Biochemist: This site on bacterial shikimate kinase mixes greasy side chains with charged and polar ones, spread over helices, strands and loops. How does a two-helix minibinder cover the first kind while accommodating the second?

The target sequence: MDRKRIAGARLSQTDRNLVLIGMPGVGKSTLGVLVAKALSTPFLDTDLQIQAEHGKRLHEIIARVGLARFKQVEEEAVCSLAVTGTVIATGGSVIYSDRAMAHLKAHGGVLWLDLSCPLLEKRLGDLDERGVVRAPGQTLQDLYDERRPLYERHADVRVLLDGLDHKAGAAAIVRAWQAWKDERGRD

The starting binder: QDEEEIRENFEKFYNEFIDEVAEEFKAEDGDGDDDDEELEELIEDLKESYPKSLKFVLKNVRKRKQ

Predicted structure:
Amino acid sequence: MDRKRIAGARLSQTDRNLVLIGMPGVGKSTLGVLVAKALSTPFLDTDLQIQAEHGKRLHEIIARVGLARFKQVEEEAVCSLAVTGTVIATGGSVIYSDRAMAHLKAHGGVLWLDLSCPLLEKRLGDLDERGVVRAPGQTLQDLYDERRPLYERHADVRVLLDGLDHKAGAAAIVRAWQAWKDERGRD
Amino acid sequence: QDEEEIRENFEKFYNEFIDEVAEEFKAEDGDGDDDDEELEELIEDLKESYPKSLKFVLKNVRKRKQ
């Protein structure tokens, strides 16, 4: 169990970003803020950037420009990121862009926050109001099944959150991050 | 893109983001006394992060205009 190895470790010793991917409802932003505080790093949420640039909530943007164009908007926002040493929370659909994911991985480690679909459903209300990027009529389970292989493909590390509250989840993320950095060793 | 407009938008959505994070934290972590203090710390951290988060957004927008 790698949890004991991260005591005393400091992410401030690296320029690499800590990137969180995962389904809507998994807590990427809440956990991201907690992790950023624990590591004394900045925090950035790509959905906030997109909404600020467009002056609209994600679901309003999708309704206006369509799902395909929204994915391009998200790709462009992510590919413009030039931050270092930052915890980055991403939208749940970022994994549809190979170009965006390549950019994130080139500048950091990508951690997949995984939570079972029943627990995601318990946290989520109206998927459209939350700005969940999905096909019309697609259930959360359908979306999870579609996205899971993409999260697996793109992630450097999977962090299982089932049974963890946010405090324990943040600790698990920090440990996974340190383990990932330790395995890369000195380059 | 007008940077003043982006600043106004970001303020609006960041305040909504604070509310959403607070709701998520409360819904999952229960109602203990330690949880109330942690929620207050979380909100304070979000408020302290605002200027740097805005700076990053503006920097990223400027990069794309080039």
């Amino acid at each position: 169990m790698d949890r004991k190895r991260i005591a005393g470790a400091r992410l401030s010793q690296t320029d690499r970003n800590l990137v969180l991917i995962g389904m809507p409802g998994v807590g990427k932003s809440t956990l991201g803020v907690l992790v950023a505080k624990a590591l004394s790093t900045p925090f950035l949420d790509t959905d906030l950037q997109i909404q600020a640039e467009h002056g609209k909530r994600l679901h309003e943007i999708i309704a206006r420009v369509g799902l395909a164009r929204f994915k391009q908007v998200e790709e462009e926002a992510v590919c413009s990121l030039a931050v270092t040493g930052t915890v980055i929370a991403t939208g749940g659909s970022v994994i549809y862009s190979d170009r965006a994911m390549a950019h994130l991985k080139a500048h950091g480690g990508v951690l997949w926050l995984d939570l079972s679909c029943p627990l995601l459903e318990k946290r989520l209300g109206d998927l459209d109001e939350r700005g969940v990027v999905r096909a019309p009529g697609q259930t959360l389970q359908d979306l999870y099944d579609e996205r899971r292989p993409l999260y697996e493909r793109h992630a450097d590390v999977r962090v299982l959150l089932d049974g963890l509250d946010h405090k324990a989840g943040a600790a698990a993320i920090v440990r996974a991050w340190q383990a990932w950095k330790d395995e890369r060793g000195r380059d | 893109q007008d940077e003043e407009e982006i600043r106004e938008n970001f303020e609006k959505f960041y305040n909504e983001f604070i509310d959403e994070v607070a709701e998520e934290f409360k819904a999952e972590d229960g109602d203990g006394d330690d949880d109330d203090e942690e929620l207050e710390e979380l909100i304070e951290d979000l408020k302290e992060s605002y200027p740097k988060s805005l700076k990053f957004v503006l920097k990223n927008v400027r990069k794309r205009k080039q």

Structural biologist: We can follow that through edits to the binder, judging each trial against the parent sequence, meaning the best design so far. Every structure and binding verdict here comes from computation rather than experiment.

Biochemist: In the binder's first helix, Phe10 rests on the target's Ala52. Suppose someone changes Phe10 to Asn. Is that a predicted upgrade?

Structural biologist: No, a downgrade. Asn10 still meets Ala52, but a small amide probably covers that methyl group less well than a ring. Contacts also shift along the second helix.

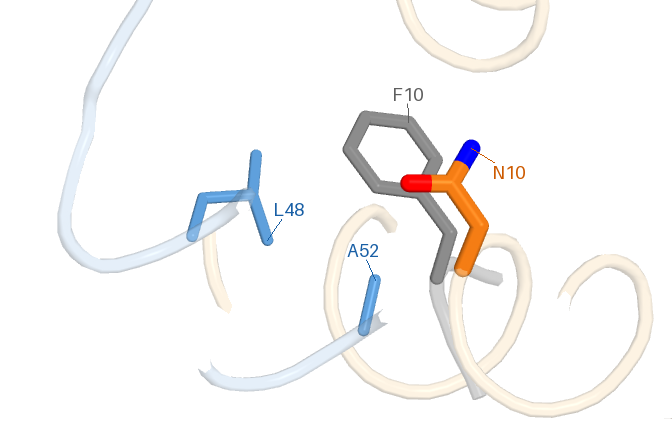
Phe10 to Asn beside target Leu48 and Ala52, with the old side chain gray, the new one orange and target residues blue. Each close-up shows one of several predicted models, with close polar atoms joined by dashes; the discussion ignores those that don't recur across predictions.

Biochemist: Asn60, in the second helix, hydrogen-bonds to the target's Gln49 and lies against Leu81. What does Asn60 to Thr do to predicted binding?

Structural biologist: It leaves it about unchanged. Thr60 gives up both partners and settles against the target's Ser80, so the hydrogen bond looks dispensable.

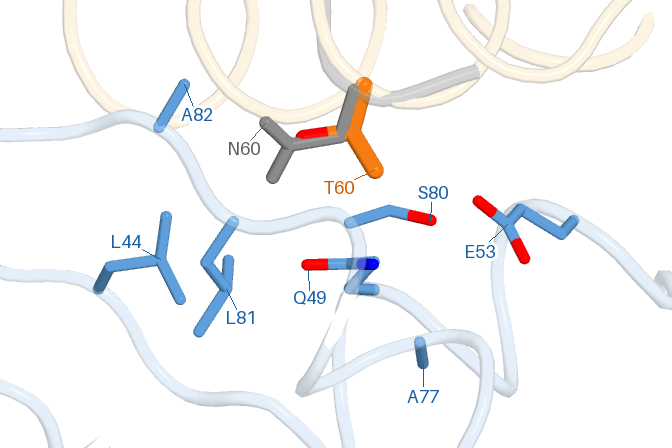
Asn60 to Thr near target Gln49, Ser80 and Leu81.

Biochemist: Glu28, in the first helix, forms a salt bridge with the target's Arg123 and a hydrogen bond with His166. Which way does computed affinity move with Glu28 to Tyr?

Structural biologist: It stays roughly put. The ring lies against the target's Leu31, Arg123, Asp165 and His166, perhaps making up in packing for the lost polar bonds.

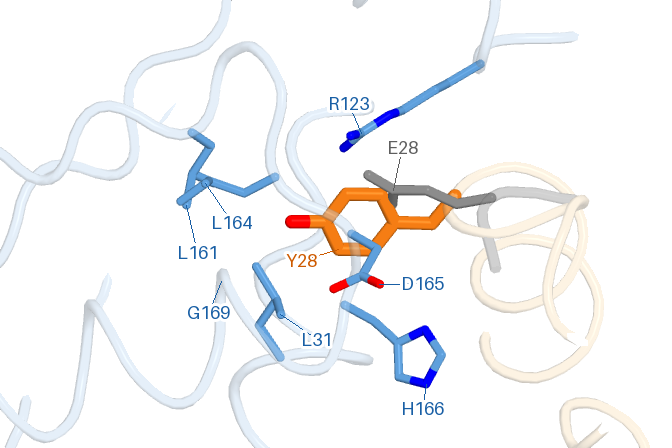
Glu28 to Tyr near target Leu31, Arg123, Asp165 and His166.

Biochemist: The second helix's Phe56 sits on the target's Pro42 and Val83. Is modelled binding worse or better with Phe56 to Leu plus Asn60 to Asp, at the Gln49 contact?

Structural biologist: Neither, really. Leu56 keeps target Val83 and trades Pro42 for Leu44, while Asp60 only grazes the surface. The edits could be individually neutral or could cancel.

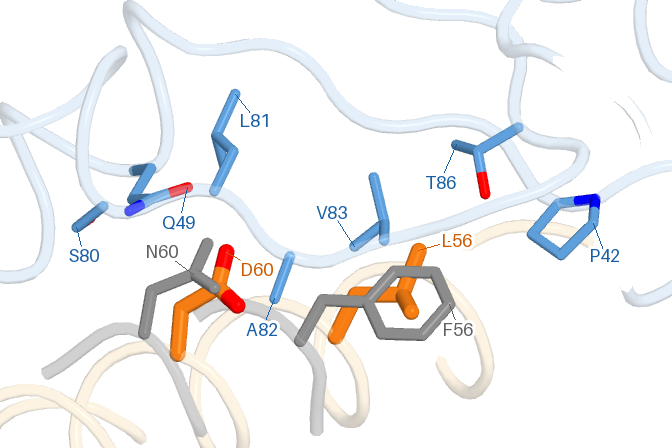
Phe56 to Leu and Asn60 to Asp near target Pro42, Gln49 and Val83.

Biochemist: In the first helix, Phe13 covers the target's Gln51, Gly55, Lys56 and Arg57, and Glu16 pairs with that arginine. Would Phe13 to Tyr with Glu16 to Asp be an expected upgrade?

Structural biologist: No, more of a wash. The packing and salt bridge survive, and Tyr13 adds hydrogen bonds to the backbone of Gly55 and Lys56. Those may merely replace bonds to water.

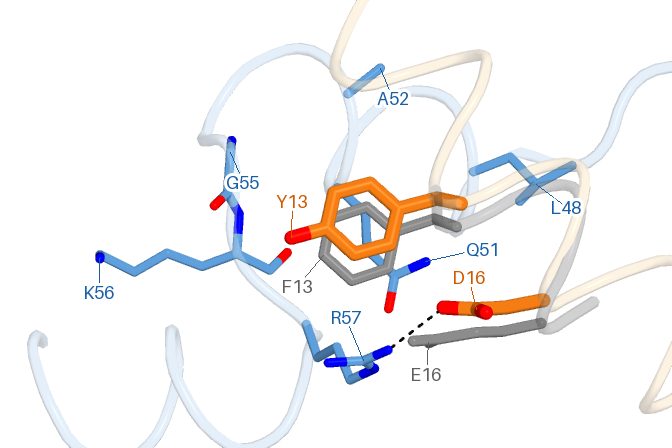
Phe13 to Tyr and Glu16 to Asp near target Gln51, Gly55, Lys56 and Arg57.

Biochemist: The first helix's Asn9 hydrogen-bonds to the backbone of target Ala52. Explain what Asn9 to Lys does to predicted binding, alongside Asn60 to Ser opposite target Gln49.

Structural biologist: The pair impairs it. Ser60 retains a bond to Gln49, but Lys9 loses the backbone bond, and the binder's Phe13 slips off target Arg57. Since position 60 tolerates threonine, I suspect the lysine, though neither edit is isolated.

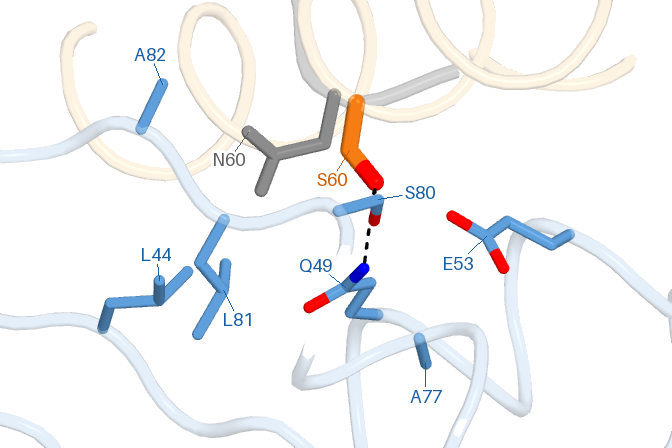
Asn60 to Ser near target Gln49, Ser80 and Leu81.

Biochemist: Where does computed affinity go with Asn60 to Gln, lengthening the amide that touches target Gln49 and Leu81?

Structural biologist: Nowhere much. Gln60 keeps only Leu81, again suggesting that the bond to Gln49 contributes little.

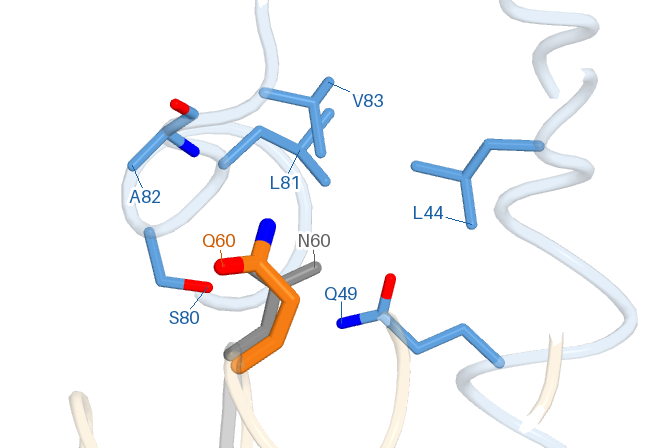
Asn60 to Gln near target Gln49 and Leu81.

Biochemist: Phe17, in the first helix, nestles among the target's Ser29, Phe43, Asp45 and Leu48. Arg64, in the second, pairs with target Glu53 and touches Ser80. Is predicted binding worse or better with Phe17 to Met and Arg64 to His?

Structural biologist: About the same. Met17 keeps all those neighbors except Asp45, and His64 stays on Ser80 without the salt bridge. A flexible, greasy chain apparently can stand in for the ring.

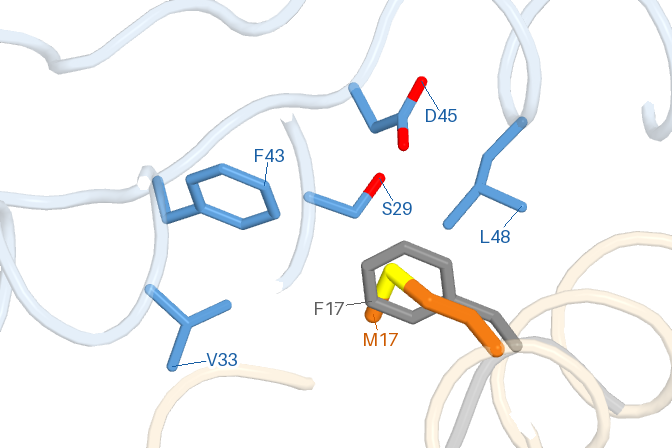
Phe17 to Met near target Ser29, Phe43, Asp45 and Leu48.

Biochemist: Suppose we change Phe13 to Glu, over the target's Gln51 and Gly55 loop, and its neighbor Tyr14 to Ile, on target Leu48. An upgrade in the predictions?

Structural biologist: No, a large downgrade. Glu13 gains a hydrogen bond to Gln51 and a salt bridge to target Arg57, but stops covering the loop, and Ile14 scarcely reaches Leu48. The polar bonds seem unable to repay the lost aromatic surface, though I can't divide the blame.

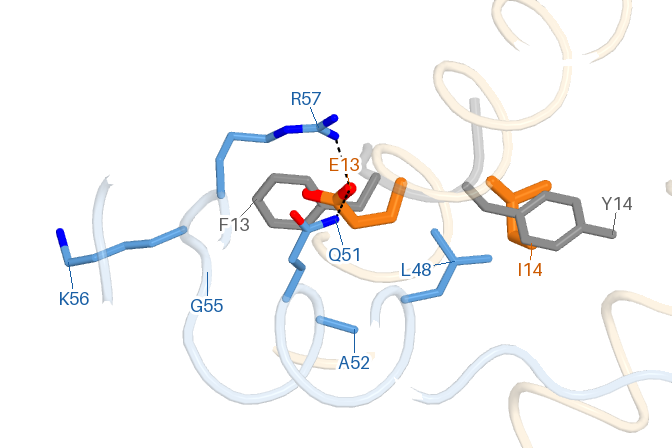
Phe13 to Glu and Tyr14 to Ile near target Leu48, Gln51 and Arg57.

Biochemist: Ile6, in the first helix, only brushes the target's Ala52 and Glu53, while Lys63, in the second, leans on Ala82. What do Ile6 to Ala and Lys63 to Arg do to modelled binding?

Structural biologist: They impair it severely. Ala6 remains peripheral, Arg63 leaves Ala82 and just grazes target Ser80, and the binder's Phe56 and Asn60 lose contacts. That hardly explains so large a drop; Ile6 might support the binder's own fold.

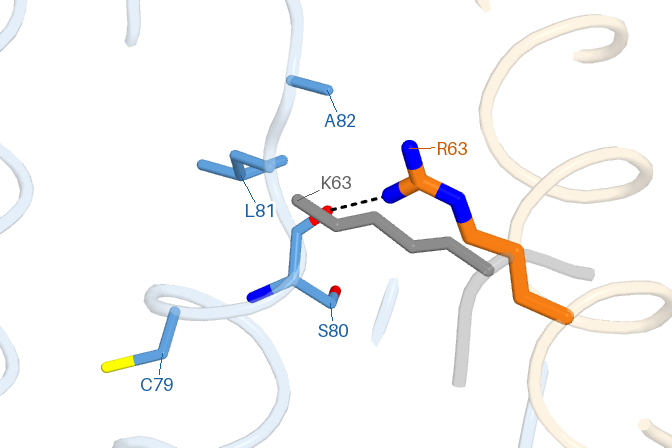
Lys63 to Arg near target Ser80 and Ala82.

Biochemist: Which direction does expected affinity take with Phe17 to Val, in the hollow by target Phe43 and Leu48?

Structural biologist: Downward. Val17 makes no lasting contact with the target. It is hydrophobic, but probably too short to reach in as methionine does.

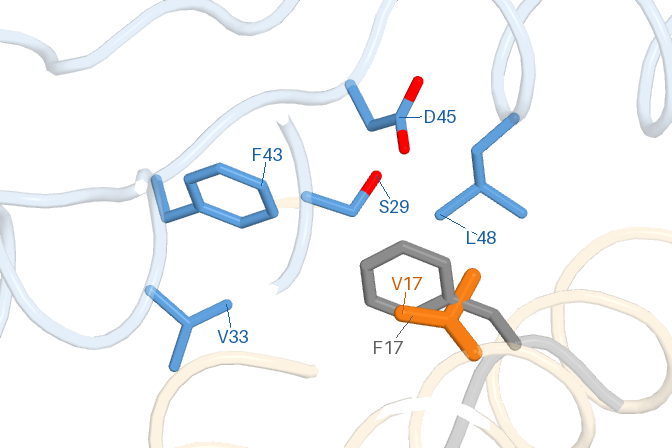
Phe17 to Val near target Phe43 and Leu48.

Biochemist: Is predicted binding worse or better with Glu28 to Gln, removing the charge facing target Arg123 and His166?

Structural biologist: Neither. Gln28 hydrogen-bonds to both. Taken with the tyrosine result, that suggests the charge is optional.

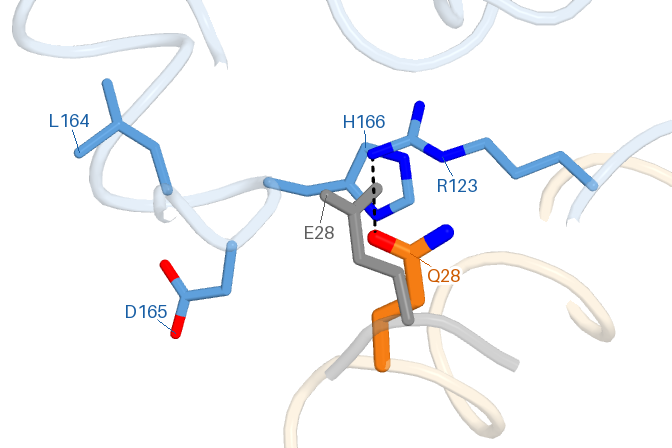
Glu28 to Gln near target Arg123 and His166.

Biochemist: Suppose we change Phe56 to Ile, on target Pro42 and Val83. Is that a computed upgrade?

Structural biologist: Yes, an upgrade, and Ile56 joins the parent sequence. It keeps Val83 and exchanges Pro42 for target Leu44, where a branched aliphatic chain may fit more snugly. Leucine has the same partners without a gain, so either the exact shape matters or its companion Asp60 masks a benefit.

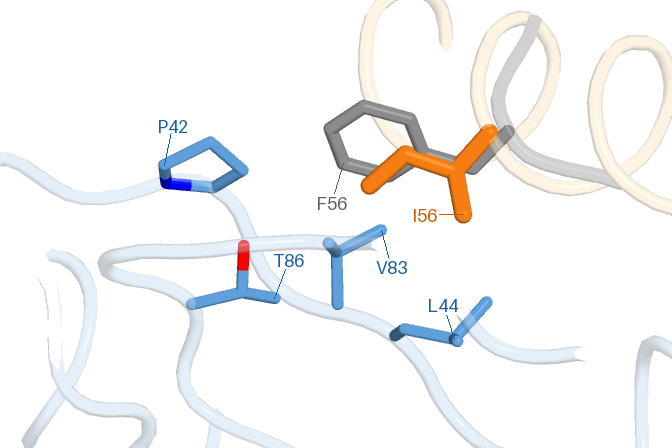
Phe56 to Ile near target Pro42, Leu44 and Val83.

Biochemist: Next come Asn60 to Ala, facing target Gln49 and Leu81, and Val61 to Ala, against target Glu53. What happens to predicted binding?

Structural biologist: The pair enhances it, and both alanines enter the parent sequence beside Ile56. Ala60 touches target Ser80, Ala61 hardly meets Glu53, and the binder's Lys63 now lies on Ser80 too. Alanine favors helices, and less bulk may let this one seat better, but the credit belongs to the pair.

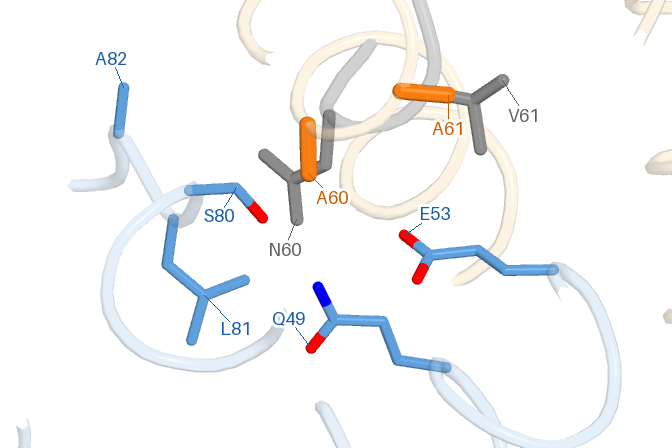
Asn60 to Ala and Val61 to Ala near target Gln49, Glu53 and Ser80.

Biochemist: Glu23, in the first helix, has no stable target partner; Lys59, in the second, hydrogen-bonds to the backbone of target Ala82. Where does modelled affinity move with Glu23 to Lys and Lys59 to Ala?

Structural biologist: It holds about level. Neither new residue engages the target, so that backbone bond from a flexible lysine is probably worth little.

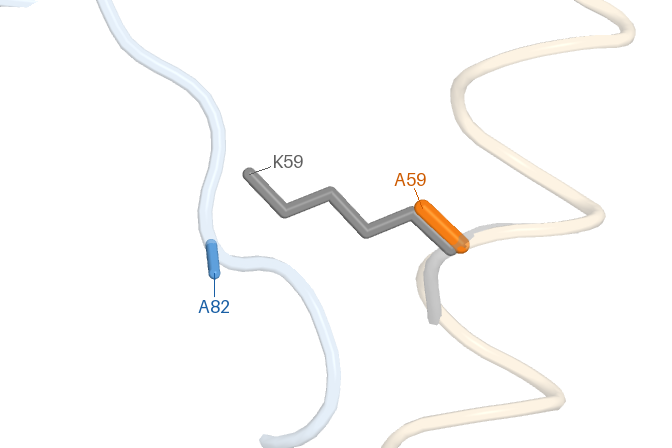
Lys59 to Ala near target Ala82.

Biochemist: Is expected binding worse or better with Phe17 to Leu, among target Ser29, Phe43, Asp45 and Leu48?

Structural biologist: Much the same. Leu17 only skims those residues, but the binder's Phe10 picks up Leu48. That, with a longer reach than valine's, may be enough.

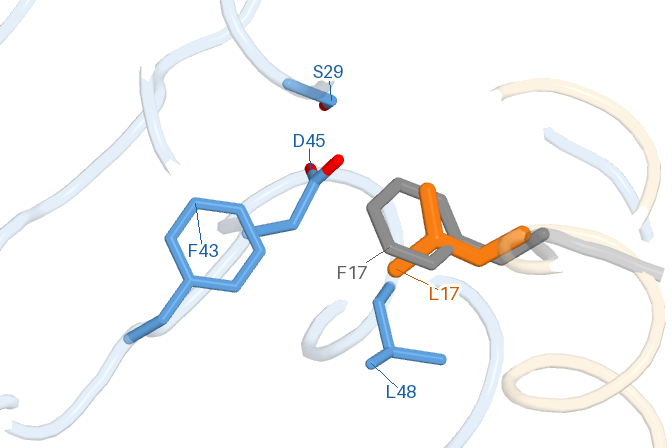
Phe17 to Leu near target Ser29, Phe43, Asp45 and Leu48.

Biochemist: Suppose Arg64 to Gln removes the charge paired with target Glu53, beside Ser80. A predicted upgrade?

Structural biologist: No, it comes out even. Gln64 hydrogen-bonds to both residues, which plausibly substitutes for the salt bridge.

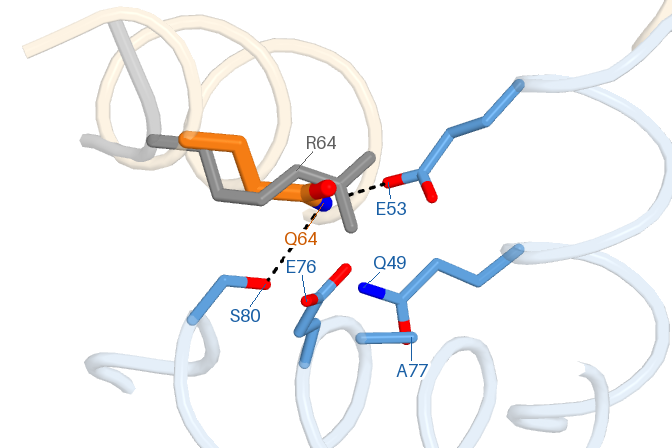
Arg64 to Gln near target Glu53 and Ser80.

Biochemist: The first helix's Glu24 hydrogen-bonds to target Thr30, and Ala60 touches target Ser80. What do Glu24 to Asp and Ala60 to Asn do to computed binding?

Structural biologist: They impair it. Asp24 keeps its bond and Asn60 regains target Gln49 and Leu81, but the binder's Lys63 loses Ser80 and its Leu42 loses Val33. Both new residues favor helices less than the old ones, so either could be responsible.

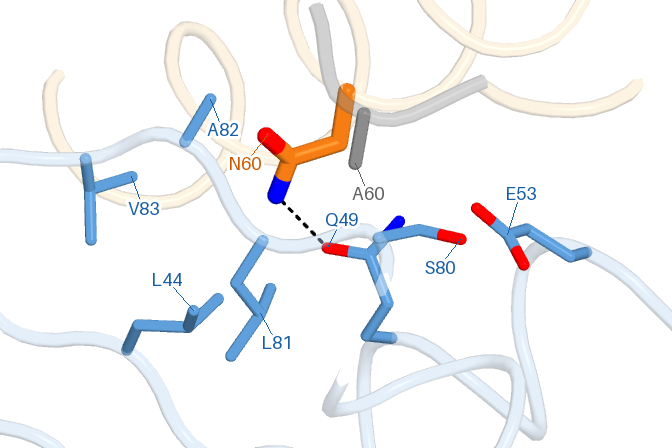
Ala60 to Asn near target Gln49, Ser80 and Leu81.

Biochemist: Which design comes out best overall?

Structural biologist: The one carrying Phe56 to Ile, Asn60 to Ala and Val61 to Ala. It is predicted to bind better than the start, with a confidently modelled interface.

Its sequence: QDEEEIRENFEKFYNEFIDEVAEEFKAEDGDGDDDDEELEELIEDLKESYPKSLKIVLKAARKRKQ

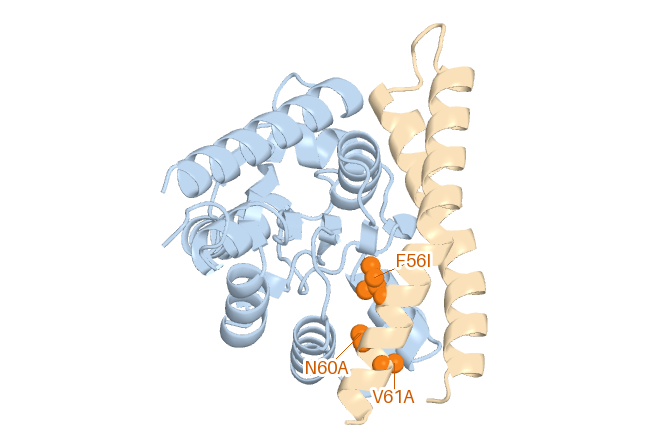
The final complex, with the target pale blue, the binder pale orange and side chains that differ from the start as orange spheres.

Biochemist: So what does this target want from a binder?

Structural biologist: On the first helix, the predictions favor aromatic cover at positions 10, 13 and 14, over the target's Leu48, Ala52 and Gly55 loop, although 13 and 14 change only in paired trials. Position 17 wants a hydrophobic chain longer than valine, facing target Phe43 and Leu48. On the second helix, they favor isoleucine at 56, against target Leu44 and Val83, with alanines together at 60 and 61.

The salt bridges from binder positions 28 and 64 look replaceable. Those from Glu38 and Asp45, to the target's Lys167 and Lys37, are untested. The predictions favor keeping Ile6, Asn9, Glu24 and Lys63, provisionally, since each changes only within a losing pair. Above all, they argue against shrinking the first helix's aromatic side chains to short or polar ones, even when new hydrogen bonds appear in return.